# Side-chain edits in a minibinder against a Steinernema ACB domain-containing protein

Target sequence (possibly one domain of the protein): MEALRDETKTTEASREEAAREARIKWTKWQLEQTECEHRTVEWKAYWDWRKKEDKDLWRNKDFANAIDKMSRAGYKGEHGDFEVPIEEKLKLNALYMQATVGDYDGNEGLECADEWKLLKGRDRVESQREFISLANRLLTRFGWNPPPGWR

Starting binder, 94 residues: SSELKKYIESLLEDFEKLIDGVKKGELMSLPFIDLMRESAEYIKEVIMESDDEKEKKRFLKRLDELEKELYKVVEEAIKKAPPEKREEFEKKLQ

Predicted structure:
């Protein structure tokens, strides 16, 4: 009877120690989870900011860069020739008007008026995309490559 | 387009930071599983804006490789969770 009581006490003490260790591990894991959830919330706020605020910045910059590059269409000189067919220039100008003004406003004096009429209903972002895409194709096709920083 | 390319590269670098955060034990939580899916979906949407098919294919391949790595490190992190919690994570991971 005494040997059985001694074994029972030892087994119960071992079970109590294991339970205490398990509670400590679980508590540590819960604290780590709280920290992970906090960092996840910070990342989600950052990602939401990129989706709303940062997305349009790259397109606006590409649009501005494309305008600048295409403003040199017709250049002839030290850095080579940059000749763009008139039909493509009219398309670019129409997309510029659609992206910056919106639908055709009745200005019959613009060379691109007919092309601009065809863009009615196209929103600003789509017009910017098409302008950038067309400009890049024209730069590639017509091979204009001035030195860095040249205006 | 040069600015789109830079933007995509910046997003992919941020995605790599998510992977590293999970590896370090700093980011693995139930809400994180939603974040990792939302992040990958957004990066894919931005890549699809490219009109350069070679660039688009390259970025999609890089994103696929990073997604596979992220799922691997998430699965490894789930194994470190208490047994009672693993089912909850695995259910959400589906």
């Amino acid at each position: 009877m005494e040997a059985l009581r001694d074994e029972t006490k030892t087994t119960e003490a071992s079970r109590e120690e294991a339970a205490r260790e398990a509670r400590i591990k679980w508590t540590k894991w819960q604290l780590e989870q709280t920290e992970c959830e906090h960092r996840t919330v910070e990342w989600k706020a950052y990602w939401d900011w990129r989706k709303k605020e940062d997305k349009d910045l790259w397109r606006n910059k590409d649009f501005a860069n494309a305008i600048d590059k295409m403003s040199r269409a017709g250049y002839k000189g030290e850095h080579g020739d940059f000749e763009v067919p008139i039909e493509e220039k009219l398309k670019l100008n129409a997309l510029y008007m659609q992206a910056t003004v919106g639908d055709y406003d009745g200005n019959e004096g613009l060379e691109c008026a007919d092309e601009w009429k065809l863009l009615k209903g196209r929103d600003r972002v789509e017009s910017q995309r098409e302008f950038i895409s067309l400009a890049n194709r024209l730069l590639t096709r017509f091979g204009w490559n001035p030195p860095p920083g040249w205006r | 387009s040069s600015e789109l390319k830079k933007y995509i590269e910046s997003l992919l670098e941020d995605f790599e930071k998510l992977i590293d955060g999970v590896k370090k034990g700093e980011l693995m939580s139930l809400p994180f599983i939603d974040l990792m899916r939302e992040s990958a979906e957004y990066i894919k949407e931005v890549i699809m804006e490219s009109d350069d098919e070679k660039e688009k294919k390259r970025f999609l391949k890089r994103l696929d490789e990073l997604e596979k790595e992220l799922y691997k490190v998430v699965e490894e992190a789930i194994k470190k969770a208490p047994p009672e919690k693993r089912e909850e994570f695995e259910k959400k991971l589906q």

The site is a largely helical face of the target, where tryptophans W26, W29, W43, W47 and W58 lie among charged residues such as R39, R50, D62 and R129. The binder meets it mainly through helices 1 and 2 and neighboring loops. All structures and binding effects described here are computed, not measured. Each trial is compared with the parent sequence, the best design up to that point. Edited residues belong to the binder, and the residues they contact belong to the target.

Trial 1. S39→N and E49→D alter helix 2, where S39 hydrogen-bonds to target W47, and E49 rests on W58 and forms a salt bridge with R129. The pair is predicted to impair binding and is dropped. N39 loses the hydrogen bond, while the shorter D49 keeps the salt bridge but leaves W58. Either loss could be responsible.

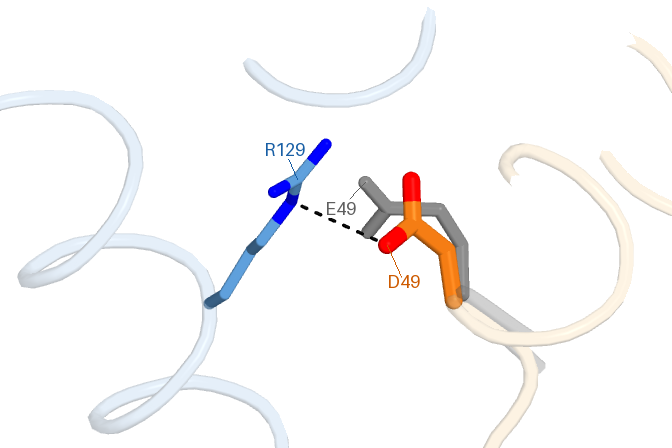
E49→D near target R129, with the old binder overlaid on the new pose; close-ups show old side chains gray, new ones orange and target residues blue. Dashes in these pictures mark polar contacts in a single prediction; the text goes by what most predictions agree on, which may be fewer bonds.

Trial 2. E3→K and L4→A change the start of helix 1. Both original residues touch target W58 and make backbone hydrogen bonds to D62, and E3 also touches K61. The variant comes out behind in the prediction. Both bonds disappear and binder K3 only grazes K61, perhaps because the like charges repel.

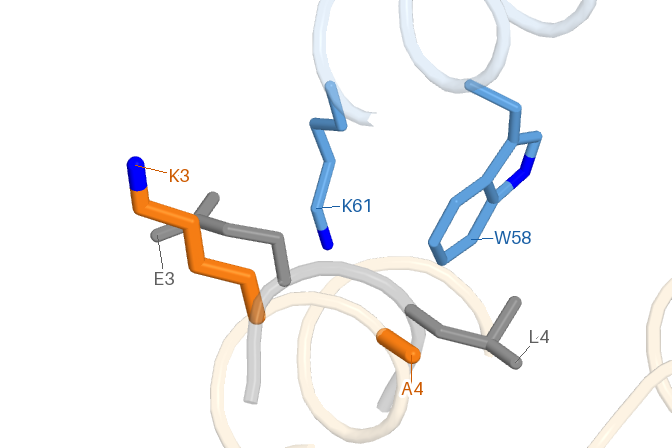
E3→K and L4→A with target W58 and K61, old binder overlaid.

Trial 3. L11→Q replaces a helix 1 leucine lying against target W47 and R50, and E49→K reverses the charge facing R129. The calculation disfavors the combination. Q11 hardly reaches either partner, and K49 keeps W58 but loses the salt bridge. Both nonpolar contact and charge pairing probably suffer.

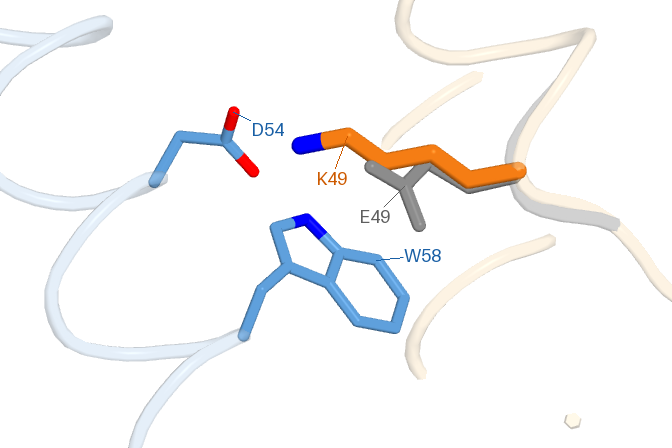
E49→K with target D54 and W58, old binder overlaid.

Trial 4. E26→D and D51→Y affect two loops. E26 contacts target R39, partly through a backbone hydrogen bond, and D51 hydrogen-bonds to S133. The pair is computed to be favorable and enters the parent sequence. D26 adds a salt bridge with R39, while Y51 hydrogen-bonds to D62 and lies against R129 and I132, bridging two stretches of the target. Either gain may contribute.

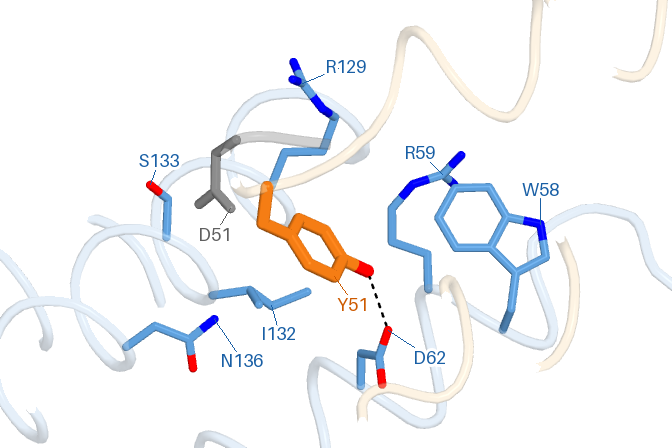
D51→Y among target residues including D62, R129, I132 and S133.

Trial 5. S2→A changes a residue that skims target D62, and L27→F enlarges a loop residue resting on R39 and W43. Together they are predicted to impair binding. A2 remains marginal, whereas F27 trades W43 for T40, suggesting that the rigid ring fits this spot less well than leucine.

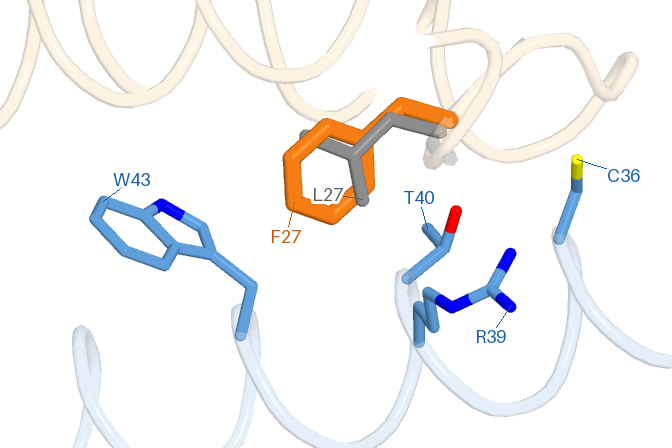
L27→F with target C36, R39, T40 and W43.

Trial 6. The edits are E3→Y, L18→N and L35→M. E3 touches target W58, K61 and D62, L18 touches W43, and L35 touches T40, W43 and K44. This set comes out ahead in the prediction and joins the parent sequence. Y3 presents a ring to the same partners, N18 adds a hydrogen bond to W47, and the flexible M35 exchanges T40 for W47. Binder Y7 also gains a hydrogen bond to E53. Closer engagement of W47 may help, but no edit is isolated.

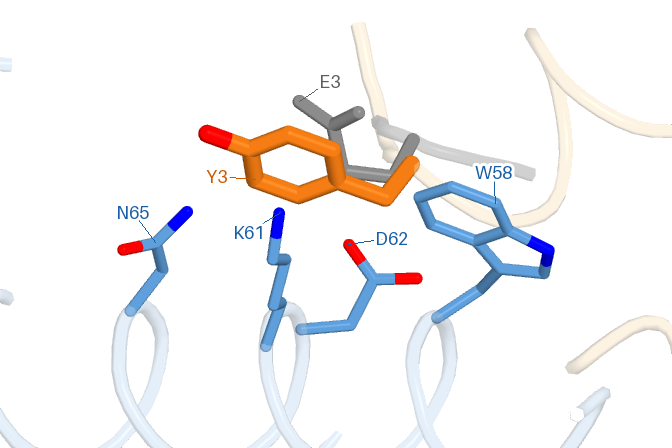
E3→Y with target W58, K61, D62 and N65.

Trial 7. F15→L, D26→A and E49→F replace, respectively, a helix 1 ring on target W47, the salt-bridge partner of R39 and a residue now making a backbone hydrogen bond to R129. The calculation strongly disfavors them. L15 and A26 make only glancing contacts, and F49 lies against K55 instead. The cost is plausibly spread over all three sites.

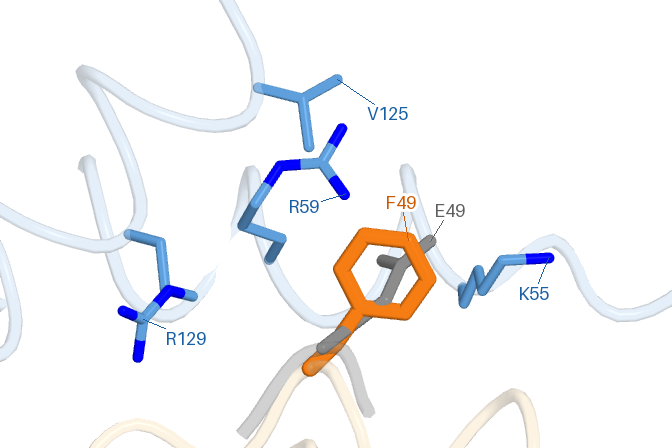
E49→F with target K55, R59, V125 and R129.

Trial 8. M35→D and Y42→I alter helix 2. M35 sits against target W43, K44 and W47, while Y42 hydrogen-bonds to the R50 backbone and touches K51 and K55. The outcome is computed to be very unfavorable. The binder adopts a different pose, with D35 pairing with target K51 and I42 meeting D54 and W58. A charge among the tryptophans and the missing tyrosine may both unsettle the original arrangement.

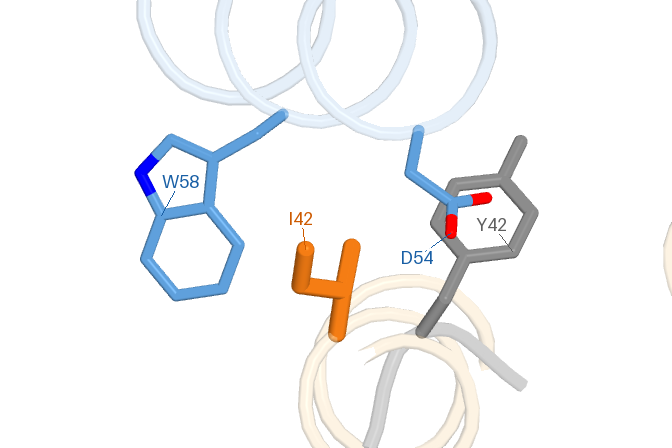
Y42→I with target D54 and W58, old binder overlaid.

Trial 9. L11→E, Y51→F and F89→I are made together. L11 touches target R50, Y51 hydrogen-bonds to D62 beside R129, I132 and S133, and F89 in helix 4 rests on W29. The variant falls far behind in the prediction. No reliable pose emerges, so contacts cannot explain the result, although phenylalanine necessarily lacks the hydroxyl of Y51.

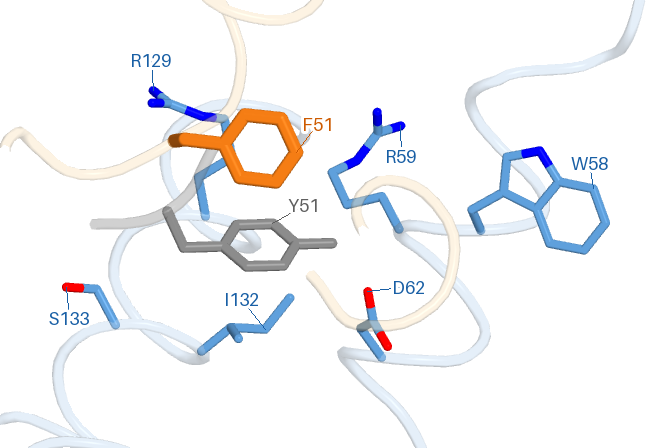
Y51→F near target D62, R129 and I132, with the variant laid onto the parent's pose.

Trial 10. F32→E, E49→R and Y51→K place new charges at a helix 2 residue grazing target T40 and at two residues beside R129. They are predicted to impair binding severely. The pose shifts: E32 pairs with R39, R49 pairs with D54, and binder K51 finds no stable partner. The new salt bridges apparently cannot offset the lost tyrosine contacts, and R129 may repel the added positive charges.

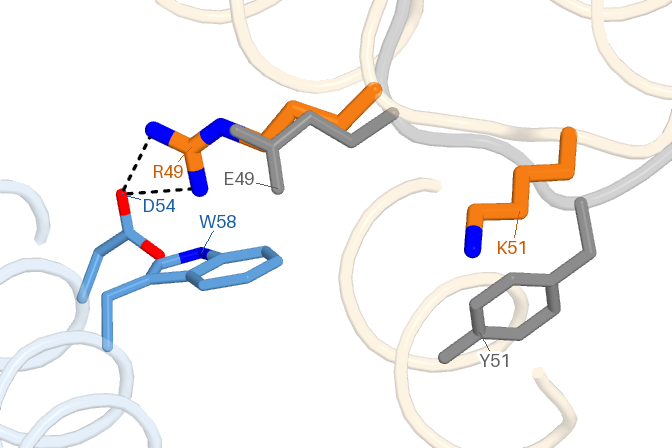
Y51→K and E49→R with target D54 and W58, old binder overlaid.

Trial 11. S2→R, S10→R and D14→I fall in and just before helix 1. S2 skims target D62, S10 hydrogen-bonds to R50, and D14 both pairs with R50 and hydrogen-bonds to Y46. The set is heavily disfavored by the calculation. R2 gains a backbone hydrogen bond to D62, but R10 brings positive charge close to R50, and I14 merely rests on W43 and W47. Stripping R50 of these polar partners is a likely cause.

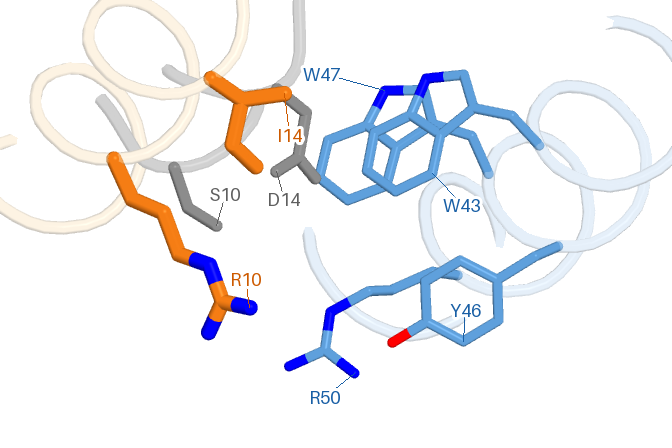
D14→I and S10→R with target W43, Y46, W47 and R50.

Trial 12. S2→N changes the peripheral serine, and Y51→W enlarges the ring lying between target D62 and I132. This pair is computed to be highly unfavorable. N2 stays marginal, while W51 touches S133 and N136 and gives up D62, R129 and I132. The tryptophan is the likelier culprit, suggesting that aromatic character alone is insufficient here.

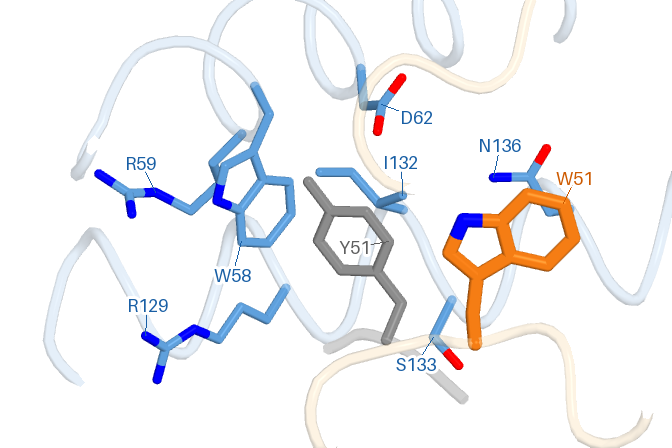
Y51→W among target residues including D62, R129, S133 and N136.

Trial 13. S10→E, N18→M and Y42→E replace hydrogen-bond partners of target R50, W47 and the R50 backbone, respectively. The variant comes out behind in the prediction. E10 forms a salt bridge with R50, and E42 pairs with target K51 and hydrogen-bonds to W47, but M18 loses its bond to W47. The added charge pairs seem not to repay the loss of that bond and the tyrosine's broad contact.

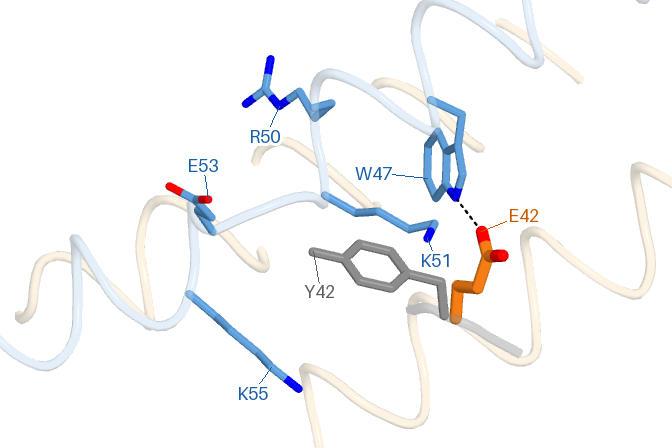
Y42→E with target W47, R50, K51, E53 and K55.

Trial 14. Y7→F, D14→E and M35→L are chemically conservative. Y7 in helix 1 hydrogen-bonds to target E53 and the R50 backbone, D14 binds Y46 and R50, and M35 touches W43, K44 and W47. The calculation disfavors the set by a wide margin. L35 keeps the same partners, but F7 loses both hydrogen bonds, and E14 loses its bond to Y46 and its salt bridge. These polar losses are the probable cause.

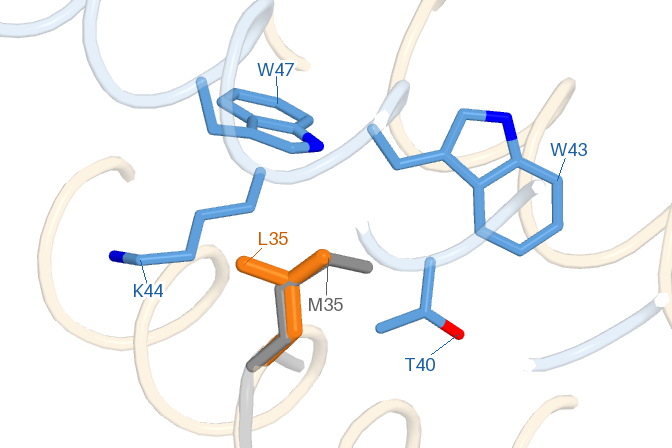
M35→L with target T40, W43, K44 and W47.

Trial 15. Y3→I replaces the ring on target W58, K61 and D62, and D14→E lengthens the acid serving Y46 and R50. Binding is predicted to be greatly impaired. I3 retains its partners, whereas E14 hydrogen-bonds to W43 and again misses the R50 salt bridge. The repetition suggests that side-chain length matters at position 14 as well as charge.

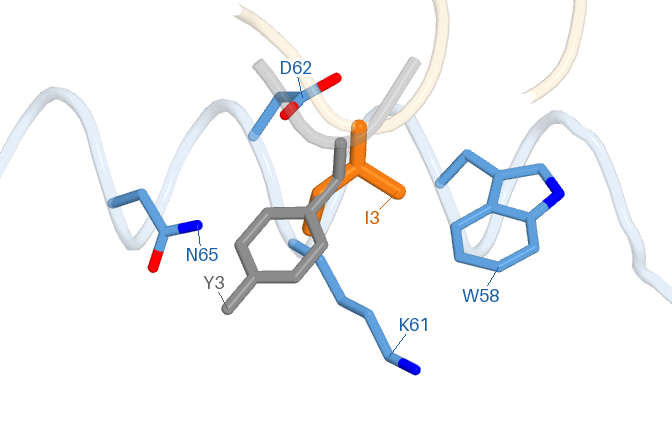
Y3→I with target W58, K61, D62 and N65.

Trial 16. L4→F and Y51→L change two residues that hydrogen-bond to target D62, L4 through the backbone. The pair trails far behind in the prediction. F4 moves onto L57 and K61, L51 has no lasting contact, and binder Y3 also loses its bond to D62. The binder's hold around D62 appears to come undone.

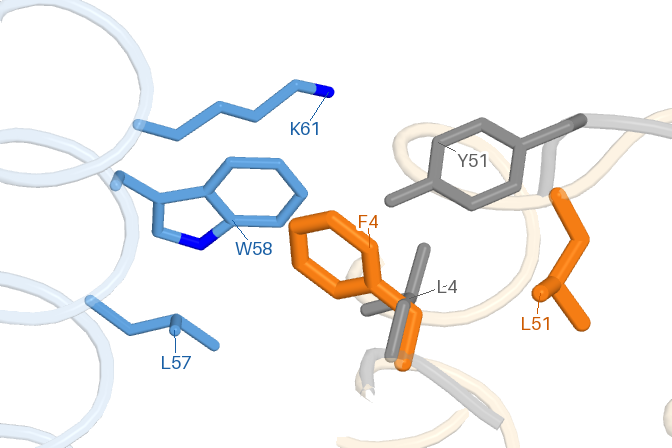
Y51→L and L4→F with target L57, W58 and K61, old binder overlaid.

Trial 17. Y7→Q, D26→E and Y51→S replace the tyrosine bonded to target R50 and E53, the aspartate paired with R39 and the tyrosine bonded to D62. The result is computed to be strongly unfavorable. Q7 bonds to D54 instead, E26 loses the salt bridge, and S51 makes no consistent contact. Smaller polar side chains probably cannot reproduce the reach and surface of the rings.

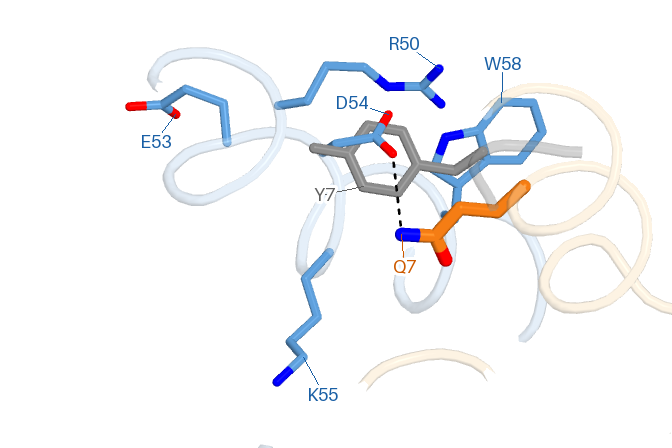
Y7→Q with target R50, E53, D54, K55 and W58.

The best design is that of trial 6, carrying E3→Y, L18→N, E26→D, L35→M and D51→Y. It is predicted to improve binding over the start, and its interface is modelled with confidence.

Final binder: SSYLKKYIESLLEDFEKNIDGVKKGDLMSLPFIDMMRESAEYIKEVIMESYDEKEKKRFLKRLDELEKELYKVVEEAIKKAPPEKREEFEKKLQ

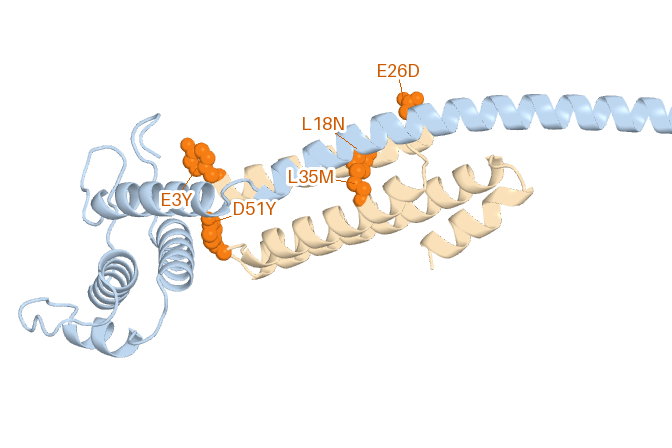
The final complex, with the target pale blue, the binder pale orange and side chains that differ from the start as orange spheres.

Because every trial combines edits, preferences at single positions are inferences. The predictions favor tyrosines that combine packing with hydrogen bonding: binder Y51 at target D62, R129 and I132, Y7 at R50 and E53, and Y42 at R50 and K51. They favor short acids facing arginines, with binder D14 at R50 and D26 at R39. Around target W43 and W47, they favor nonpolar L27, F15 and M35 alongside hydrogen-bonding N18. Binder Y3 and L4 hold the region around D62, and F89 rests on W29, though its contribution is unresolved. The calculations argue against positive charge near target R50, K61 or R129, an acid at binder position 35, glutamate in place of D14, and trading the interface tyrosines for new salt bridges.